Researcher: A lone tyrosine stands on a helix of this site, among prolines and isoleucines. The target is the type I-MYXAN CRISPR-associated protein Cas6/Cmx6 from Cyanophyceae, and the binder is a nanobody, numbered sequentially rather than by an antibody scheme.

Target: MIASVGFSASQDVDLGLEPFVELCFPVRGKYLPADHGYALFCGWVNLDSEIRKQKTVSILTVPGFPDKQGKIILNEYSCLRVRVPIPLIPLAYKLAGKSIRLGIHEIQIGIPEIFTLKPASKLKSRIVVIKGHSEPQSFLVTAQRQLDDLGISAQISIPKDRQGEFCRKTIKVKRYTIVGFTTEVSGLSDDDSIKLQQWGIGGKRHMGCGYFLPCKGGKNV

Starting nanobody: EVQLLESGGGLVQPGGSLRLSCAASGFTGRDLFMSWVRQAPGKGPEWVSAITAVGGSISYADSVKGRFTISRDNSKNTLYLQMNSLRAEDTAVYYCAKFVLIRDKITLYRGQGTLVTVSS

The two are predicted to dock like this:
Amino acid sequence: MIASVGFSASQDVDLGLEPFVELCFPVRGKYLPADHGYALFCGWVNLDSEIRKQKTVSILTVPGFPDKQGKIILNEYSCLRVRVPIPLIPLAYKLAGKSIRLGIHEIQIGIPEIFTLKPASKLKSRIVVIKGHSEPQSFLVTAQRQLDDLGISAQISIPKDRQGEFCRKTIKVKRYTIVGFTTEVSGLSDDDSIKLQQWGIGGKRHMGCGYFLPCKGGKNV
Amino acid sequence: EVQLLESGGGLVQPGGSLRLSCAASGFTGRDLFMSWVRQAPGKGPEWVSAITAVGGSISYADSVKGRFTISRDNSKNTLYLQMNSLRAEDTAVYYCAKFVLIRDKITLYRGQGTLVTVSS
Repeated sequence: MIASVGFSASQDVDLGLEPFVELCFPVRGKYLPADHGYALFCGWVNLDSEIRKQKTVSILTVPGFPDKQGKIILNEYSCLRVRVPIPLIPLAYKLAGKSIRLGIHEIQIGIPEIFTLKPASKLKSRIVVIKGHSEPQSFLVTAQRQLDDLGISAQISIPKDRQGEFCRKTIKVKRYTIVGFTTEVSGLSDDDSIKLQQWGIGGKRHMGCGYFLPCKGGKNV
Repeated sequence: EVQLLESGGGLVQPGGSLRLSCAASGFTGRDLFMSWVRQAPGKGPEWVSAITAVGGSISYADSVKGRFTISRDNSKNTLYLQMNSLRAEDTAVYYCAKFVLIRDKITLYRGQGTLVTVSS
């Protein structure tokens, strides 16, 4: 439940009162596994276990160029994006200047830039996972229900690849492979686009899932 | 011209108290968040406490909970840190920090700091 604006402040205040921001951390390193969301979250937990308790935080995986089997090459545009309610900025900002170990790999975290979320009529998440719904039709029905629960009026779809197949993705969490789908949401009002970016849909939001970004090159840049 | 000016630091015995102030002036963007950050000699910065502009949400580092109290007086554009039961490990330069929204970017401003020394 989101507490209303004007709520009297205290140490126990519900963090849902505050808008969200995005911290964009530059990262330095050579390689990461292409599927590194779980390892990245574990690395953050090792630095500060408080993140495990913070359900409202979303963590995007670091982009890079695919090169070797199952790896990405990091470059000057590689960054770690994190979305938090304003009161949790200190939790995320503590990463600045730290190193995160992901198995045999290590990344150095720089000083972040911090931005408000921008509205867009079309948003895309590389992967949305919904437990128990690994087939496209049941996934879309449940994803639509989650949008409805957020009060969002919009069209949801799974894009198709060049072969005409629904874009299916996986992540590995410990020994388990979890199936999800690339997900686009269009026809969003400004307010609804902010809601979707703040809250996301589906699970594994600490591991790069349900993180919606404006579509560049679409109709809304 | 934007300015954050800390004051109230000094030398104090263990168990003592100090009250830090930070006067903010010249800011034109939307105030989102103010905080105290400290840096001990030879160490990295540490977030101490934070308070939002609207709604007044407050947070503290575990190391200072129950001993430090953050507050702000919006009519004076001033942030405060009441520090009680001071310990030697609280010795640091204390910086006031302010997060301000201008258009779509949130910028962190930091003052020059005020030194707190806790020593017998």

Modeller: That is the target's Tyr93, which meets the nanobody's framework Trp47. CDR1 and CDR2 cover target Ile86, Pro87 and Pro90, while CDR3 runs along target residues 113 to 118. All structures and outcomes here are computed predictions, plausible but untested by experiment.

Researcher: What does Ile58→Lys + Asp104→Asn do to the nanobody?

Modeller: It is predicted to bind worse, so the start remains the incumbent. Ile58 in CDR2 only grazes target Gln11, while Asp104 in CDR3 hydrogen-bonds to target Thr116 and forms a salt bridge with Lys118. Asparagine lacks the charge for that bridge, but the variant has no reliable pose, and either change could be responsible.

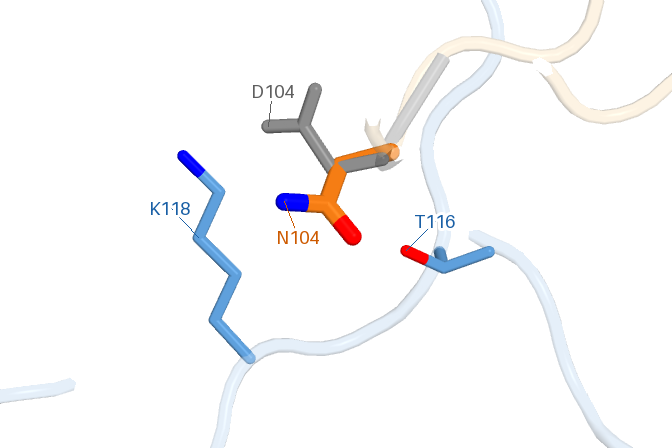
Asp104→Asn laid onto the earlier pose, with the old side chain gray, the new one orange, and target Thr116 and Lys118 blue. Here and below, any dashes link polar atoms that lie close in one sampled model; a bond that most other predictions lack is treated as absent in the text.

Researcher: And Leu32→Tyr + Ser57→Lys?

Modeller: That pair is predicted to be deleterious. Leu32 in CDR1 rests on target Ile86, and Ser57 in CDR2 on Pro87. A larger ring or a charge may suit this nonpolar patch poorly, though the new contacts are uncertain.

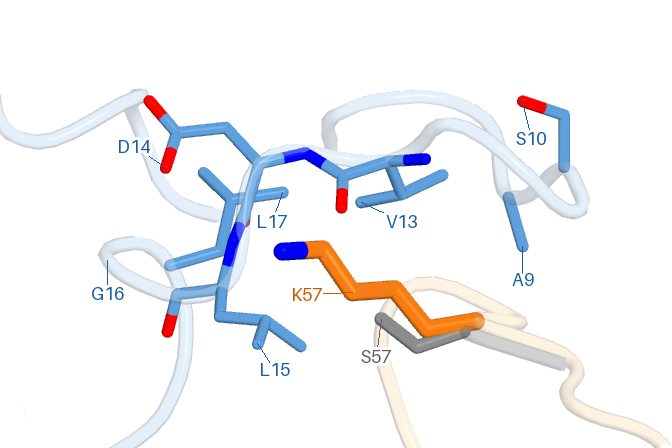
Ser57→Lys laid onto the earlier pose, near target Val13, Asp14 and Leu15.

Researcher: How about Leu32→Asp + Ile106→Leu?

Modeller: This is predicted to bind worse, with no dependable pose. Aspartate would put a charge against target Ile86. Ile106 in CDR3 touches target Val21 and Ile114 and pairs with the latter's backbone, a strand-like arrangement that leucine may support less well.

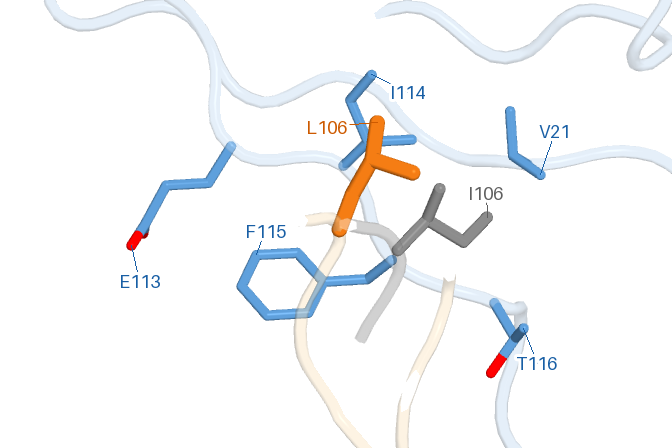
Ile106→Leu laid onto the earlier pose, with target Val21 and Ile114.

Researcher: What comes of Gly55→Glu + Leu101→Lys?

Modeller: It is predicted to be deleterious. Gly55 in CDR2 brushes target Glu18, which another glutamate might repel. Leu101 in CDR3 lies against target Thr116, where lysine would replace compact nonpolar packing with a flexible, charged chain. Neither idea can be checked, as the variant's placement is unsure.

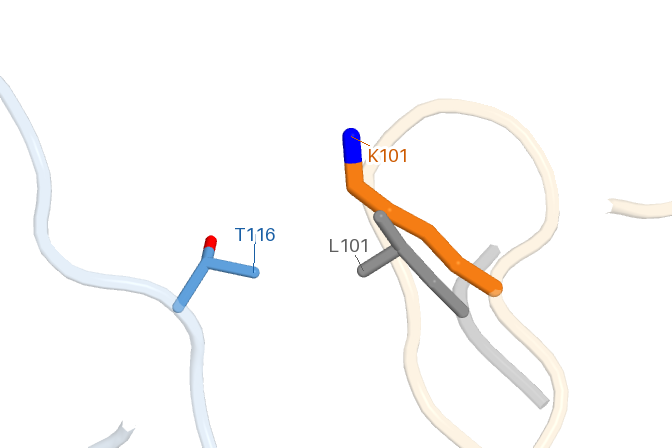
Leu101→Lys laid onto the earlier pose, beside target Thr116.

Researcher: And Phe99→Ile + Leu101→Val?

Modeller: The variant is predicted to bind worse. In CDR3, Phe99 spans target Ile89 and Ile114, and Leu101 reaches Thr116. The replacements stay hydrophobic but may be too short, although no trustworthy pose confirms that.

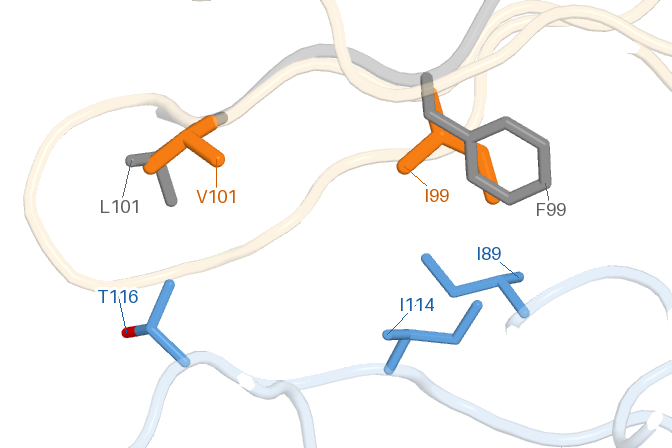
Phe99→Ile + Leu101→Val, with target Ile89, Ile114 and Thr116.

Researcher: What about Ser57→Tyr alone?

Modeller: It is predicted to bind better and becomes the incumbent. This CDR2 position touches target Pro87 both before and after. Aromatic rings stack well on proline, so tyrosine probably makes more of the same contact.

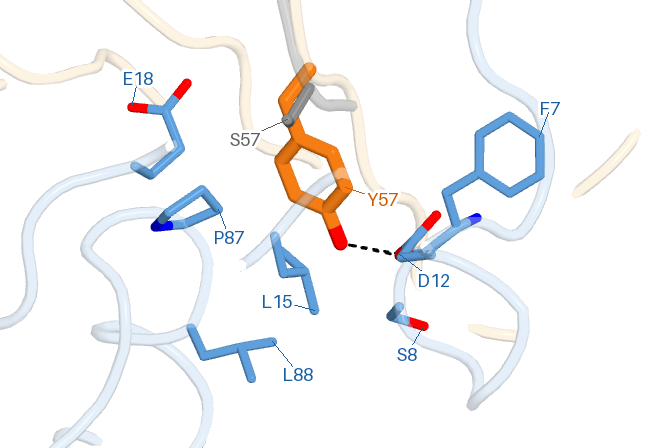
Ser57→Tyr, with target Leu15, Glu18, Pro87 and Leu88.

Researcher: On that background, Ile58→Gln?

Modeller: That is predicted to bind far worse. Ile58 has no persistent target contact in the incumbent, and the variant cannot be placed reliably, so the contacts do not explain the loss.

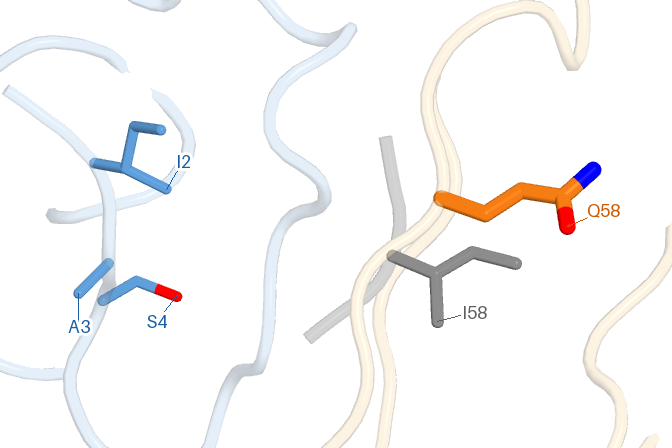
Ile58→Gln, with target Ile2, Ala3 and Ser4.

Researcher: How does Lys105→Gly + Ile106→Leu fare?

Modeller: It is predicted to be strongly deleterious, and its pose is unresolved. Lys105 in CDR3 forms a salt bridge with target Glu113 and lies on Phe115, while Ile106 contacts target Val21, Ile114 and Phe115. Glycine removes a side chain and may loosen the paired backbone, but the leucine could also contribute.

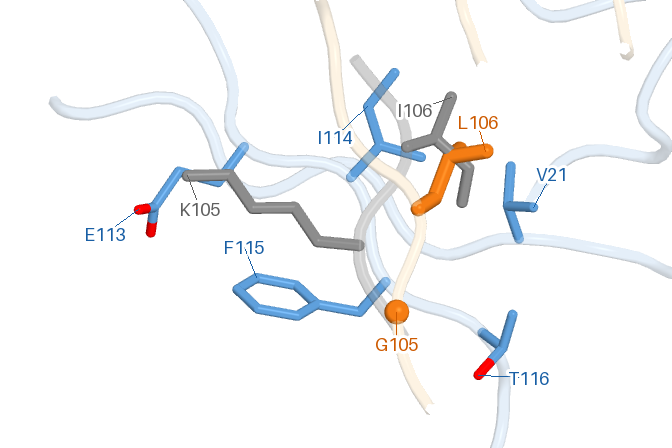
Lys105→Gly + Ile106→Leu, with target Val21, Glu113, Ile114 and Phe115.

Researcher: And Leu101→His?

Modeller: This change is predicted to bind far worse, showing that the position matters by itself. Leucine's contact with target Thr116 gives way to no clear pose. A flat, more polar ring presumably fits less well than the branched hydrocarbon.

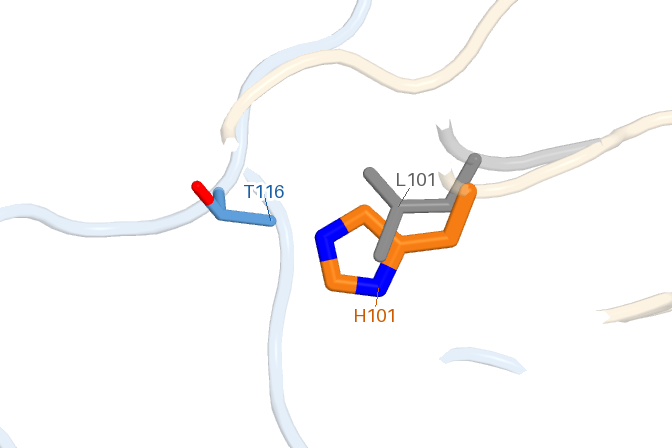
Leu101→His beside target Thr116.

Researcher: What happens with Leu32→Val + Val54→Ser?

Modeller: The pair is predicted to be beneficial, and both are carried forward. Val32 keeps the contact with target Ile86, while position 54 in CDR2 has no lasting contact either way. The pose shifts, bringing the binder's Ser59 onto target Phe7. That resettling may be the benefit, but neither change can claim it alone.

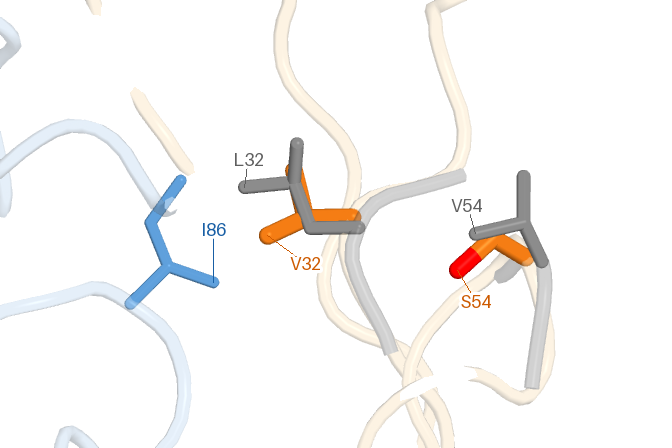
Leu32→Val + Val54→Ser, with target Ile86.

Researcher: Then Ser59→Ile + Lys105→Ile?

Modeller: It is predicted to bind far worse, without a credible pose. Isoleucine may crowd the spot where Ser59 in CDR2 meets target Phe7, and at 105 it cannot form the salt bridge to target Glu113.

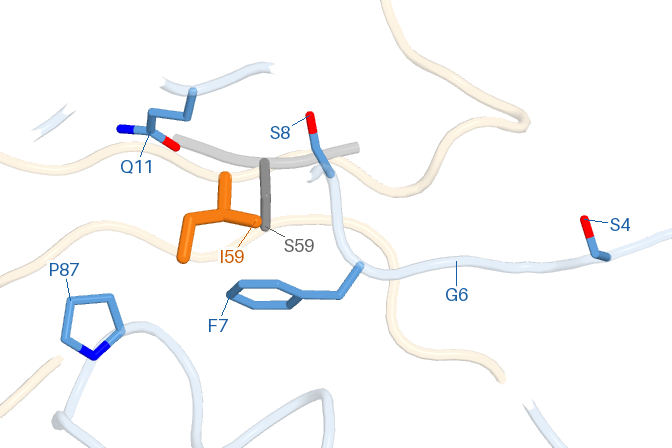
Ser59→Ile, with target Phe7, Ser8 and Gln11.

Researcher: What about Thr52→Tyr + Tyr57→Ser?

Modeller: This round is predicted to be deleterious. In CDR2, Thr52 only skims target Glu18 and Pro87, whereas Tyr52 lies against Ile86 and Pro87. However, the incumbent's Tyr57 hydrogen-bonds to target Gln11 and touches Leu15 and Pro87, and serine keeps none of this. The binder also loses Ser59's contact with target Phe7 and Ile106's with Val21. The losses seem to outweigh the new packing.

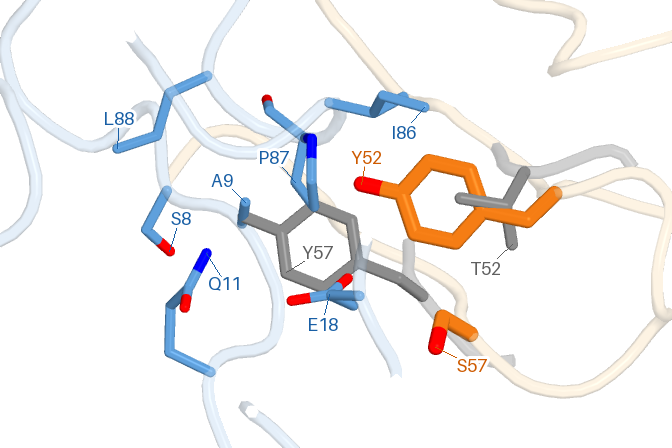
Thr52→Tyr + Tyr57→Ser, with target Gln11, Glu18, Ile86 and Pro87.

Researcher: And Ser59→His + Lys105→Ile?

Modeller: That design is predicted to bind far worse. The pose moves, and His59 merely grazes target Ser8 where serine rested on Phe7. Ile105 still touches target Phe115 but loses Glu113. Every variant lacking Lys105 fares badly, which suggests that its charge matters, though it never changes alone.

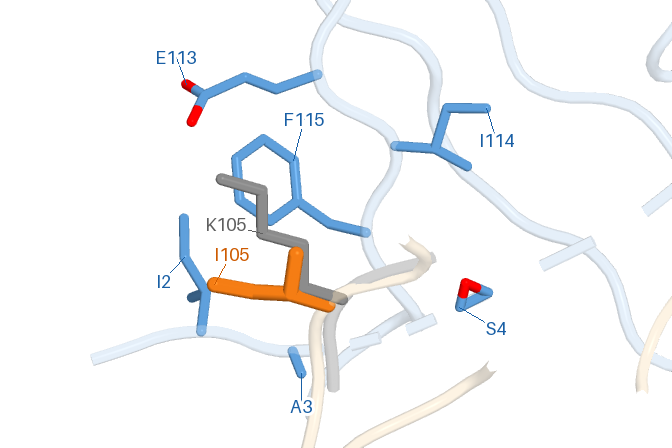
Lys105→Ile, with target Glu113, Ile114 and Phe115.

Researcher: How about Val32→Tyr + Thr52→Tyr?

Modeller: It is predicted to be strongly deleterious. Val32 sits on target Ile86, and Thr52 lies at the edge of target Glu18 and Pro87. Two large rings may overcrowd this stretch, but where they would settle is unclear.

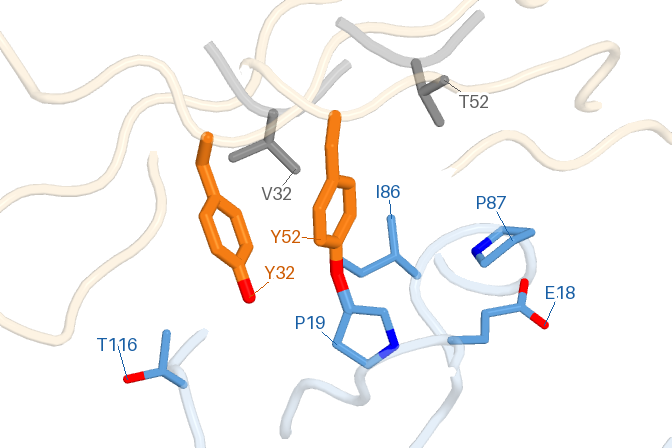
Val32→Tyr + Thr52→Tyr, with target Glu18, Ile86 and Pro87.

Researcher: And Phe33→Leu + Thr52→Ile?

Modeller: This is predicted to bind far better and becomes the incumbent. In CDR1, Phe33 touches target Ile86, Ile89 and Pro90, whereas Leu33 sits on Pro87 and Pro90. Ile52 packs against target Glu18 and Pro87, which threonine hardly reaches. Two medium aliphatic side chains plausibly enclose Pro87 more snugly, though their contributions cannot be separated.

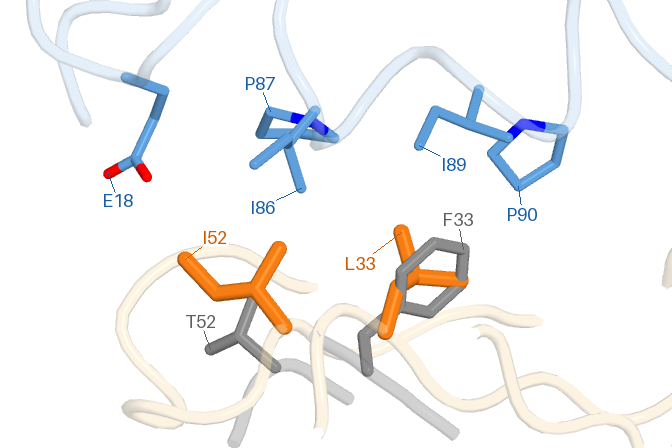
Phe33→Leu + Thr52→Ile, with target Glu18, Ile86, Pro87, Ile89 and Pro90.

Researcher: What does Leu108→Val do?

Modeller: It is predicted to bind worse. This CDR3 position still meets target Tyr93, but the binder's Leu33 loses target Pro87. The shorter side chain may subtly alter how the nanobody sits on the helix.

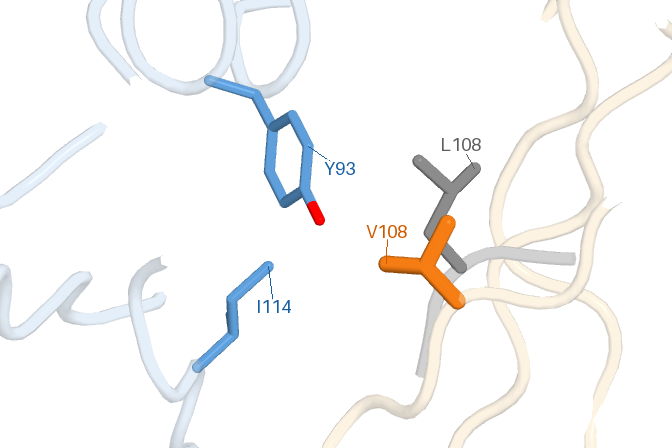
Leu108→Val, with target Tyr93 and Ile114.

Researcher: And Ile52→Phe?

Modeller: The change is predicted to be strongly deleterious. Phenylalanine keeps target Glu18 and Pro87 and adds Ile86, yet the pose shifts and the binder's Leu33 comes off Pro87. The ring seems to gain its extra contact at the expense of the surrounding fit.

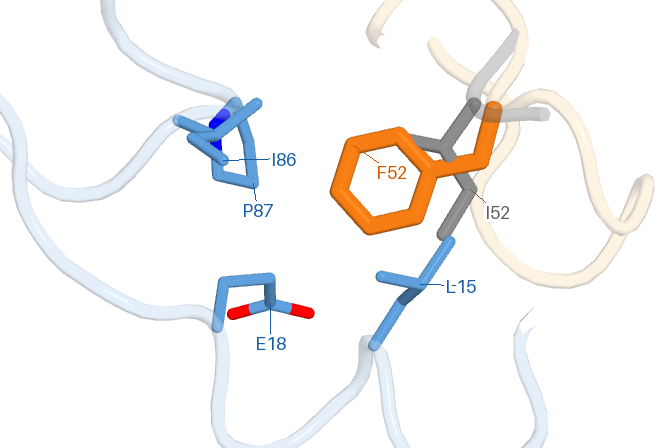
Ile52→Phe, with the old binder laid onto the new pose near target Glu18, Ile86 and Pro87.

Researcher: Which design comes out best overall?

Modeller: The one carrying Leu32→Val + Phe33→Leu + Thr52→Ile + Val54→Ser + Ser57→Tyr, which is predicted to bind far better than the start and has a confidently modelled interface.

Its sequence: EVQLLESGGGLVQPGGSLRLSCAASGFTGRDVLMSWVRQAPGKGPEWVSAIIASGGYISYADSVKGRFTISRDNSKNTLYLQMNSLRAEDTAVYYCAKFVLIRDKITLYRGQGTLVTVSS

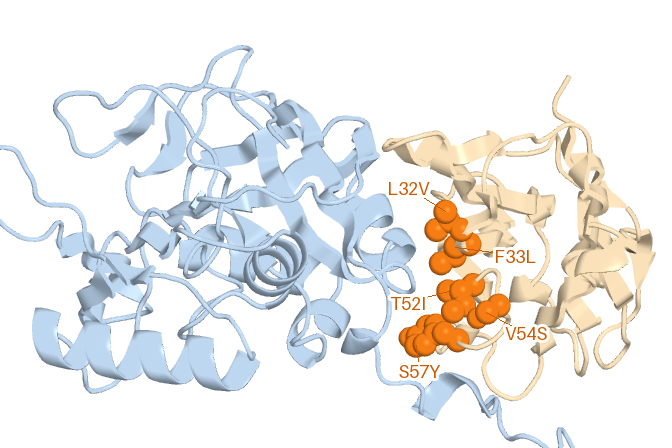
The whole final complex, with the target pale blue, the binder pale orange, and side chains that differ from the start as orange spheres.

Researcher: So what does this target want from a binder?

Modeller: Around target Ile86, Pro87 and Pro90, the predictions favor modest aliphatic side chains, here Val32, Leu33 and Ile52, with tyrosine at 57 lying on target Pro87 and Leu15. The binder's Trp47, Phe99 and Leu108 give hydrophobic cover to the helix bearing Tyr93, although Trp47 is never varied.

Along the target's strand and adjoining loop, they favor an intact CDR3. Its Asp104 and Ile106 pair with the backbones of target Thr116 and Ile114, and its Leu101 rests on Thr116. An acid at 104 and a base at 105 match target Lys118 and Glu113, though that evidence comes from paired changes. Ile58 is also favored, even though its only final contact is a backbone hydrogen bond to target Gln11.

The predictions argue against an aromatic ring at 52, glutamine at 58, histidine at 101 and valine at 108. Less directly, they disfavor bulk or charge at 32, larger side chains at 59, and giving up either salt bridge.